# Side-chain replacements in a nanobody against UPF0235 protein E3J72_14100

The starting design is a 112-residue nanobody (VHH) that cannot be placed on its target with any confidence. The target is UPF0235 protein E3J72_14100 from a Planctomycetota bacterium. All structures and binding changes here are computed, not measured.

Target sequence: MLEIRDSGRGIIIPVRATPGARRNAVLGLHGGRLKISVCAAPEGGKANKAVAGVLAKALRVRRSQVKLVTGETNRNKTFRVTGLTRDEIEARLNSL

Starting nanobody: EVQLVESGGGLVQAGGSLRLSCVASGITLSGKFMAWYRQPPGNERDWVATITRAETYYADSVKGRFTVSRDNAKNTLYLQMNSLEPEDTATYYCWDFAHSIWGQGTLVTVSS

Co-folded model of the target and the binder:
Amino acid sequence: MLEIRDSGRGIIIPVRATPGARRNAVLGLHGGRLKISVCAAPEGGKANKAVAGVLAKALRVRRSQVKLVTGETNRNKTFRVTGLTRDEIEARLNSL
Amino acid sequence: EVQLVESGGGLVQAGGSLRLSCVASGITLSGKFMAWYRQPPGNERDWVATITRAETYYADSVKGRFTVSRDNAKNTLYLQMNSLEPEDTATYYCWDFAHSIWGQGTLVTVSS
């Protein structure tokens, strides 16, 4: 089960990132985390920007509404999303 | 209540083919984010393939050999497995993102 939570300042989405992949995509779940692949290399923060971009596109929100909160150098990351409710996030991810 | 039931597993020789089915009840599969996972004996469950409304994605280990599809009229998700190898031996599960539901699985054994 995807472990989304409301932080009071936005919705926290746990992510498992797979950098260096062949496609930028939401793939499913990995241990309660949203599994996201990105083409960007794992180093230099490029993967983090790409993951945030994939998440923003999947949720149909502006890039500015998605912020990395934890896991800058870890494949296990959390992102805060503003401007949507928990139910809206679940509905949009379900419709991919 | 939403339920997923996998079938089509069995014993097959290396190089052979199988088609797995996942029949859903309590939910319509059309346009849904669905996936196949597998659990090799004594190992963790691994991602195999994903189907969204518009796209399909595959793990590198199965790309070119496995195809995920769905039949909306039968409310069924399929996994076509070709060129099977012993390393593909596992219990295969379909998975529904929206409800975080797994089926009971179907065992595939690939003999050399």

Numbering runs sequentially along each chain, without an antibody scheme. Each candidate is compared with the baseline, the best design up to that point.

## 1. Y57N + F97Y

Y57N + F97Y appears to improve predicted binding. The nanobody now has a defined pose. In CDR2, N57 hydrogen-bonds to target R23 and rests against target L27. In CDR3, Y97 lies against target L2, L93 and N94 and hydrogen-bonds to E90, which phenylalanine's side chain cannot do. Either replacement could be responsible, and both enter the baseline.

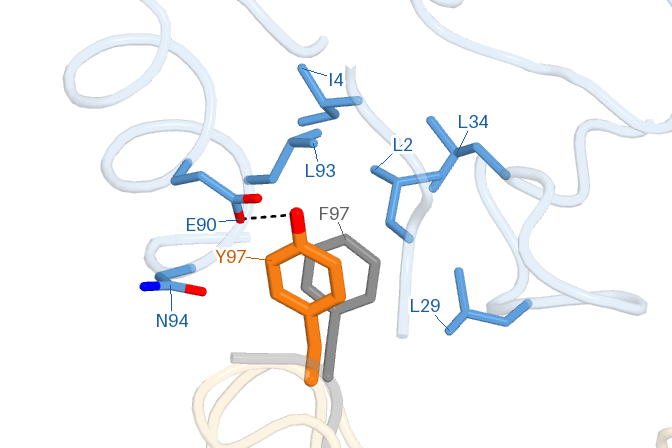
F97Y near target L2, E90, L93 and N94, with the old side chain gray, the new one orange and target residues blue. Throughout, dashed lines are the polar contacts of just the one model drawn; the text goes by what most predictions agree on, which may be fewer bonds.

## 2. T50S + T52I

With T50S + T52I, predicted binding suffers badly. In the baseline's CDR2, T50 touches target L27 and hydrogen-bonds to its backbone, while T52 meets target L96. Serine drops a methyl group, and isoleucine trades a hydroxyl for bulk. Either might spoil the fit, and no reliable pose remains.

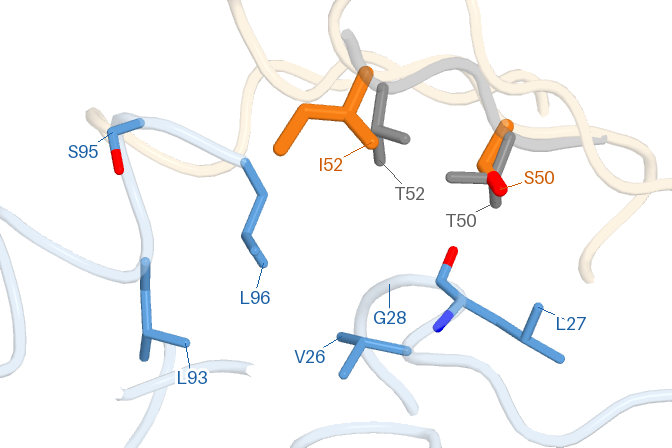
T50S + T52I laid onto the baseline pose, near target V26, L27 and L96.

## 3. F33Q + N57V

F33Q + N57V sends modelled binding far below the baseline. F33 in CDR1 covers target V26, L27, G28 and L96, a nonpolar patch that probably suits glutamine poorly. Valine also cannot make N57's side-chain hydrogen bond to target R23. The placement becomes uncertain, and the blame cannot be divided.

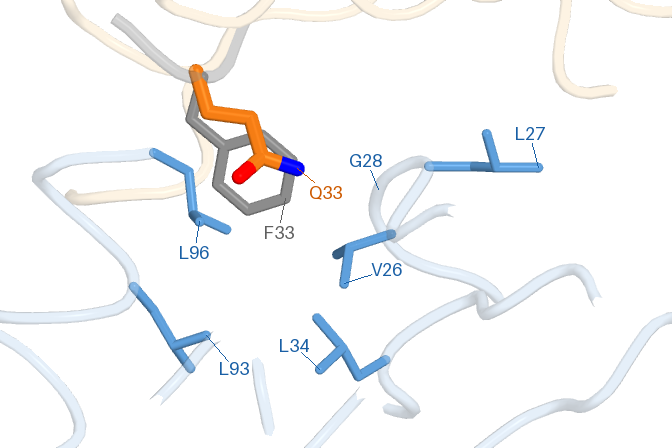
F33Q laid onto the baseline pose, near target V26, L27, G28 and L96.

## 4. K32M + S100M

Introduced into this binder, K32M + S100M is a major predicted setback. K32 in CDR1 only grazes target N94 and L96, and S100 in CDR3 touches target M1. These modest contacts do not explain why the methionines leave no dependable pose.

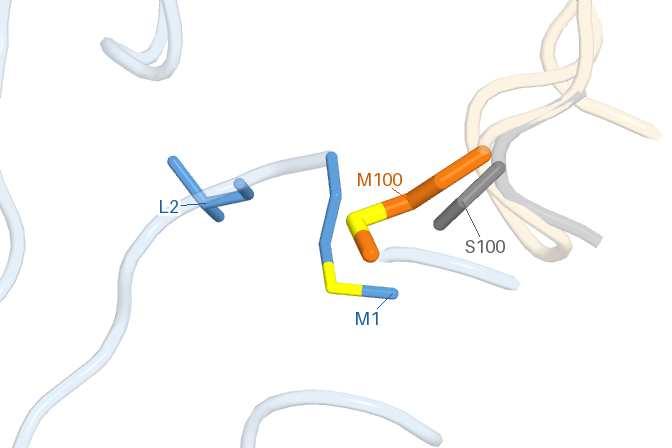
S100M laid onto the baseline pose, beside target M1 and L2.

## 5. R53H

R53H appears to impair predicted binding severely. R53 in CDR2 hydrogen-bonds to the backbone of target S95, lies against target L96 and pairs with it backbone to backbone. Histidine is shorter and usually neutral, so it may be unable to hold this end of the target chain. The pose is no longer well defined.

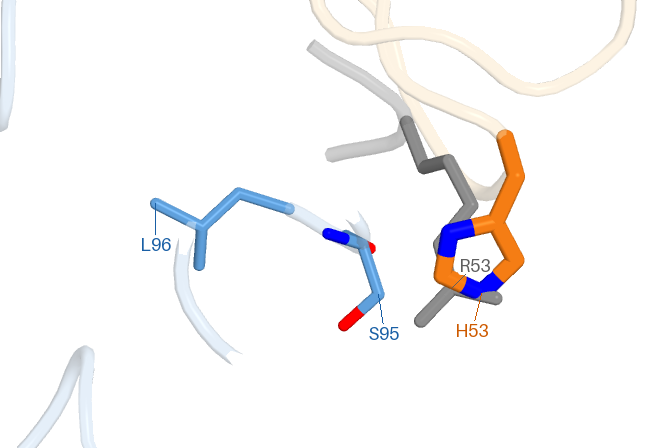
R53H beside target S95 and L96.

## 6. F33L + Y97F

As for F33L + Y97F, computed binding suffers heavily. Leucine offers less surface to the target's V26–G28 stretch, and phenylalanine lacks the hydroxyl that Y97 offers target E90. No convincing pose survives, though this pair cannot show which loss matters.

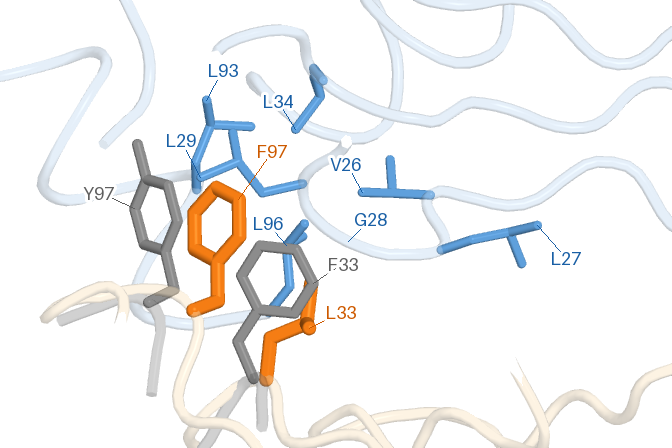
F33L + Y97F near target V26, L27, L93 and L96.

## 7. L29F + A98G

L29F + A98G puts predicted binding far above the baseline. Binder position 29 in CDR1 makes no lasting target contact with either side chain. In CDR3, A98 only brushed target N94, whereas G98 hydrogen-bonds to it through the backbone. Binder F33 also gains a backbone-to-backbone bond with N94, and Y97 settles against target E90.

Removing the methyl may let the loop approach more closely, although F29 could help indirectly. Both replacements carry forward.

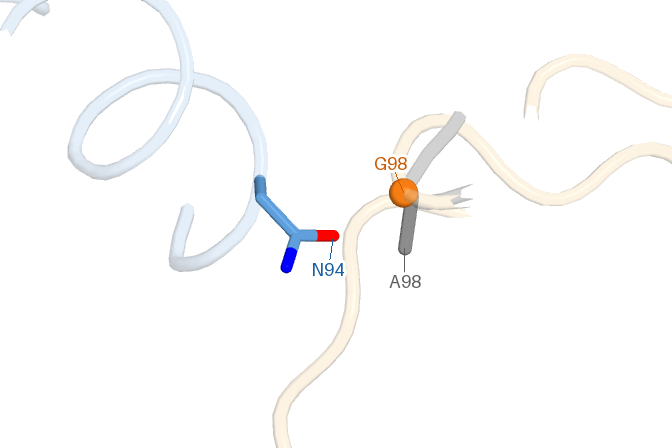
A98G beside target N94.

## 8. F33L

On its own, F33L is a large setback for predicted binding. The baseline ring covers target V26, L27, G28 and L96, and with leucine the placement becomes unreliable. Hydrophobicity alone is evidently insufficient, and a broad, flat side chain probably matters.

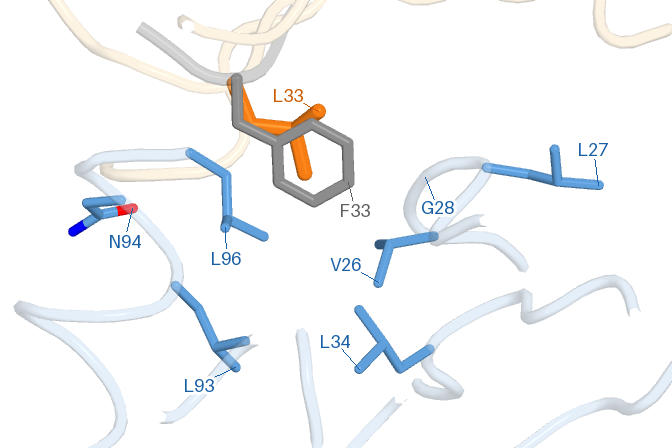
F33L near target V26, L27, G28 and L96.

## 9. F33Y + S100T

F33Y + S100T appears to weaken modelled binding greatly. Tyrosine keeps the ring but brings a hydroxyl to the target's nonpolar patch, while threonine adds a branch beside target M1. Either could interfere, and no trustworthy pose emerges.

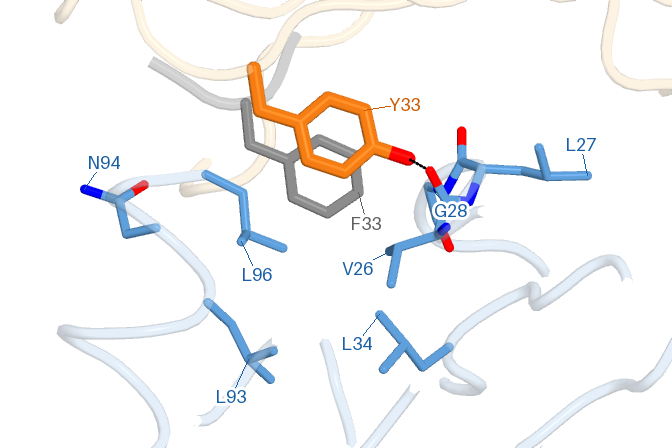
F33Y near target V26, L27, L34 and L93.

## 10. G31H + F33T

With G31H + F33T, predicted binding suffers sharply. G31 in CDR1 skims target N94, S95 and L96, where histidine may be too bulky, and threonine cannot cover the surface F33 does. The pose becomes uncertain, with neither replacement isolated.

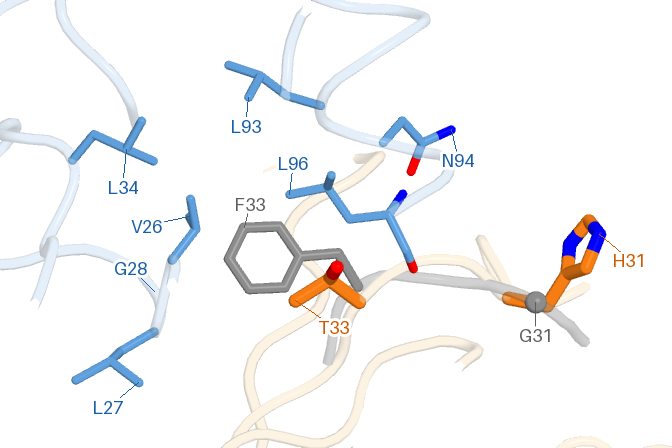
G31H + F33T laid onto the baseline pose, near target L27, N94 and L96.

## 11. T56R + N57A

T56R + N57A takes computed binding far below the baseline. In CDR2, R56 keeps T56's backbone hydrogen bond to target R23, but A57 hardly reaches target L27, which N57 rested against.

Binder K32 and K63 gain contacts with target S95 and R22, respectively. However, binder F33 loses its backbone bond to target N94, framework W47 its bond to the L27 backbone, and Y97 its close fit against E90. This suggests that the whole interface shifts.

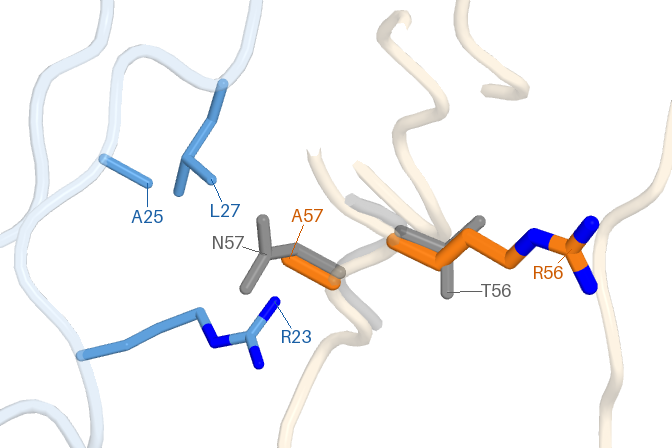
T56R + N57A near target R23, A25 and L27.

## 12. T56R + N57W

Introduced together, T56R + N57W is a severe predicted setback. W57 spreads over target R23, A25 and L27, covering more than asparagine did, but R56 loses the backbone bond to R23 and has no persistent contact. Both this candidate and the previous one add positive charge near target R22 and R23, a plausible but unisolated cause.

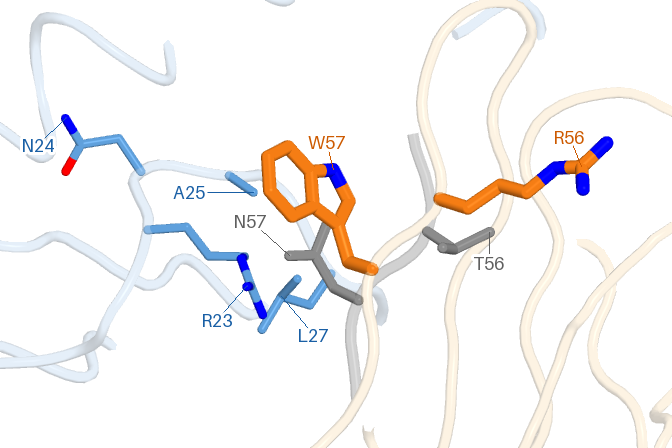
T56R + N57W near target R23, N24, A25 and L27.

## 13. G98S

G98S appears to impair predicted binding. Serine gives up G98's backbone bond to target N94 and only grazes that residue. Binder F33's bond to N94 and Y97's snug fit against target E90 also go, while binder K63 gains contact with target R22. This resembles the earlier alanine, suggesting that even a small side chain gets in the way.

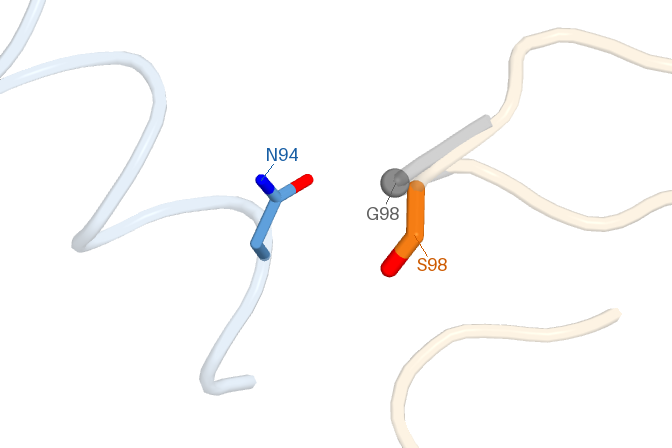
G98S beside target N94.

## 14. Y97L

For Y97L, modelled binding suffers greatly. Y97 lies against target L2, E90, L93 and N94 and hydrogen-bonds to E90. Leucine has neither the ring nor the hydroxyl, which probably explains why no credible pose remains.

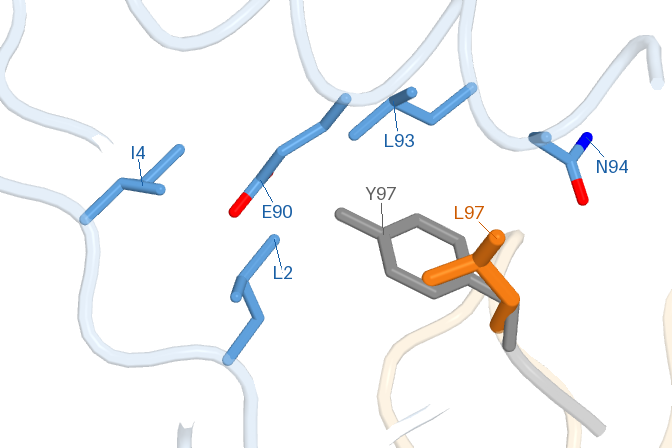
Y97L near target L2, E90, L93 and N94.

## 15. G31Q

G31Q brings predicted binding below the baseline. G31 lightly touched target N94–L96, but glutamine makes no sustained contact. Binder F33 loses its backbone bond to target N94, and R53 its bond to the target's S95 backbone. Glycine may allow a CDR1 shape that larger residues disfavor.

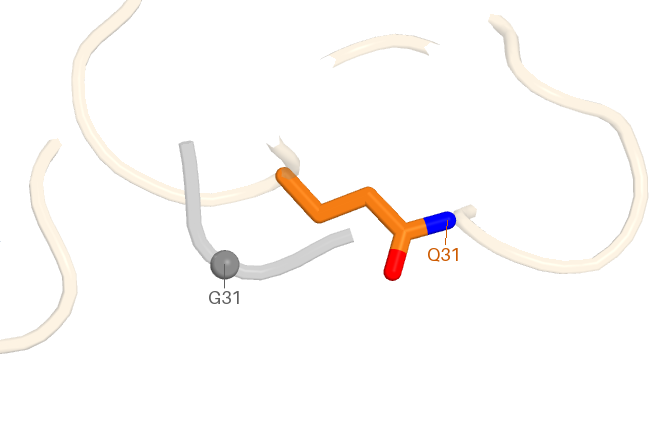
G31Q, with the old binder laid onto the new pose and no target residue close enough to draw.

## 16. K32N

Introduced into this binder, K32N is a predicted improvement. Lysine only skimmed target N94 and L96, while N32 bonds with N94 backbone to backbone, and binder S30 adds its own backbone bond to N94. Since these use the binder's main chain, asparagine probably helps through loop shape. K32N joins the baseline.

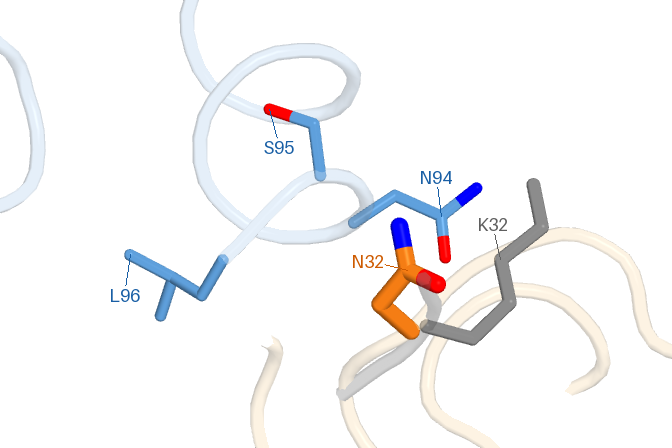
K32N near target N94, S95 and L96.

## 17. F33W

F33W appears to impair computed binding substantially. Tryptophan keeps phenylalanine's contacts with target V26, L27, G28 and L96, reaches L34 and L93, and hydrogen-bonds to the L27 backbone. But it loses contact with target N94, and binder S30 loses its bond there. The larger ring may displace CDR1, at a cost the extra contacts do not repay.

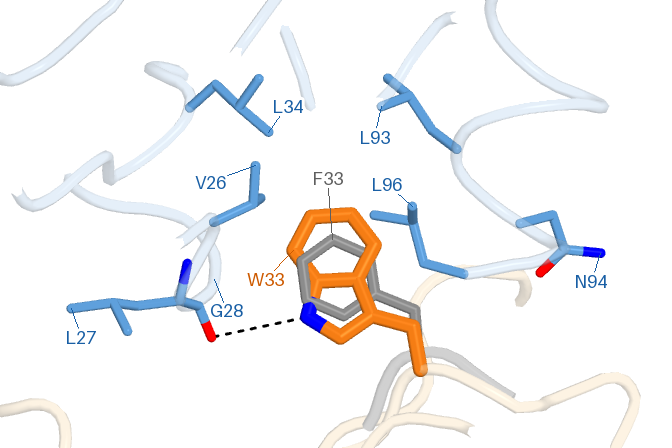
F33W near target L27, L34, L93 and N94.

## The final design and what this target wants

The best design is candidate 16, carrying L29F + K32N + Y57N + F97Y + A98G. It has a confidently modelled interface and is predicted to bind far better than the start.

Final nanobody: EVQLVESGGGLVQAGGSLRLSCVASGITFSGNFMAWYRQPPGNERDWVATITRAETNYADSVKGRFTVSRDNAKNTLYLQMNSLEPEDTATYYCWDYGHSIWGQGTLVTVSS

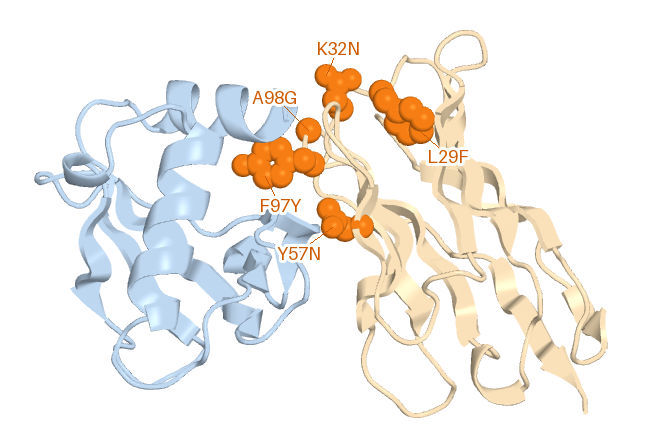
The final complex, with the target pale blue, the binder pale orange and side chains that differ from the start as orange spheres.

The predictions favor a closely fitted nonpolar contact over the target's V26–L29 strand. Binder F33 is central, and both leucine and tryptophan do much worse there. Binder W47, T50 and W95 add packing, while Y37, W47 and T50 hydrogen-bond to the strand's backbone.

At the target's C-terminal helix, they favor Y97, whose ring and hydroxyl suit target L93 and E90, and a close backbone approach to target N94. That means glycine at binder positions 31 and 98 and asparagine at 32. The long R53 side chain is preferred over histidine beside target L96.

Near target R23, the favored design has polar or acidic partners: N57, the T56 backbone and a salt bridge from E55. Binder K63 remains close to the like-charged target R22, and further positive charge on this side looks risky, though it is never tested alone. Above all, the predictions argue against resizing F33 or adding side chains that disturb the backbone bonds to target N94.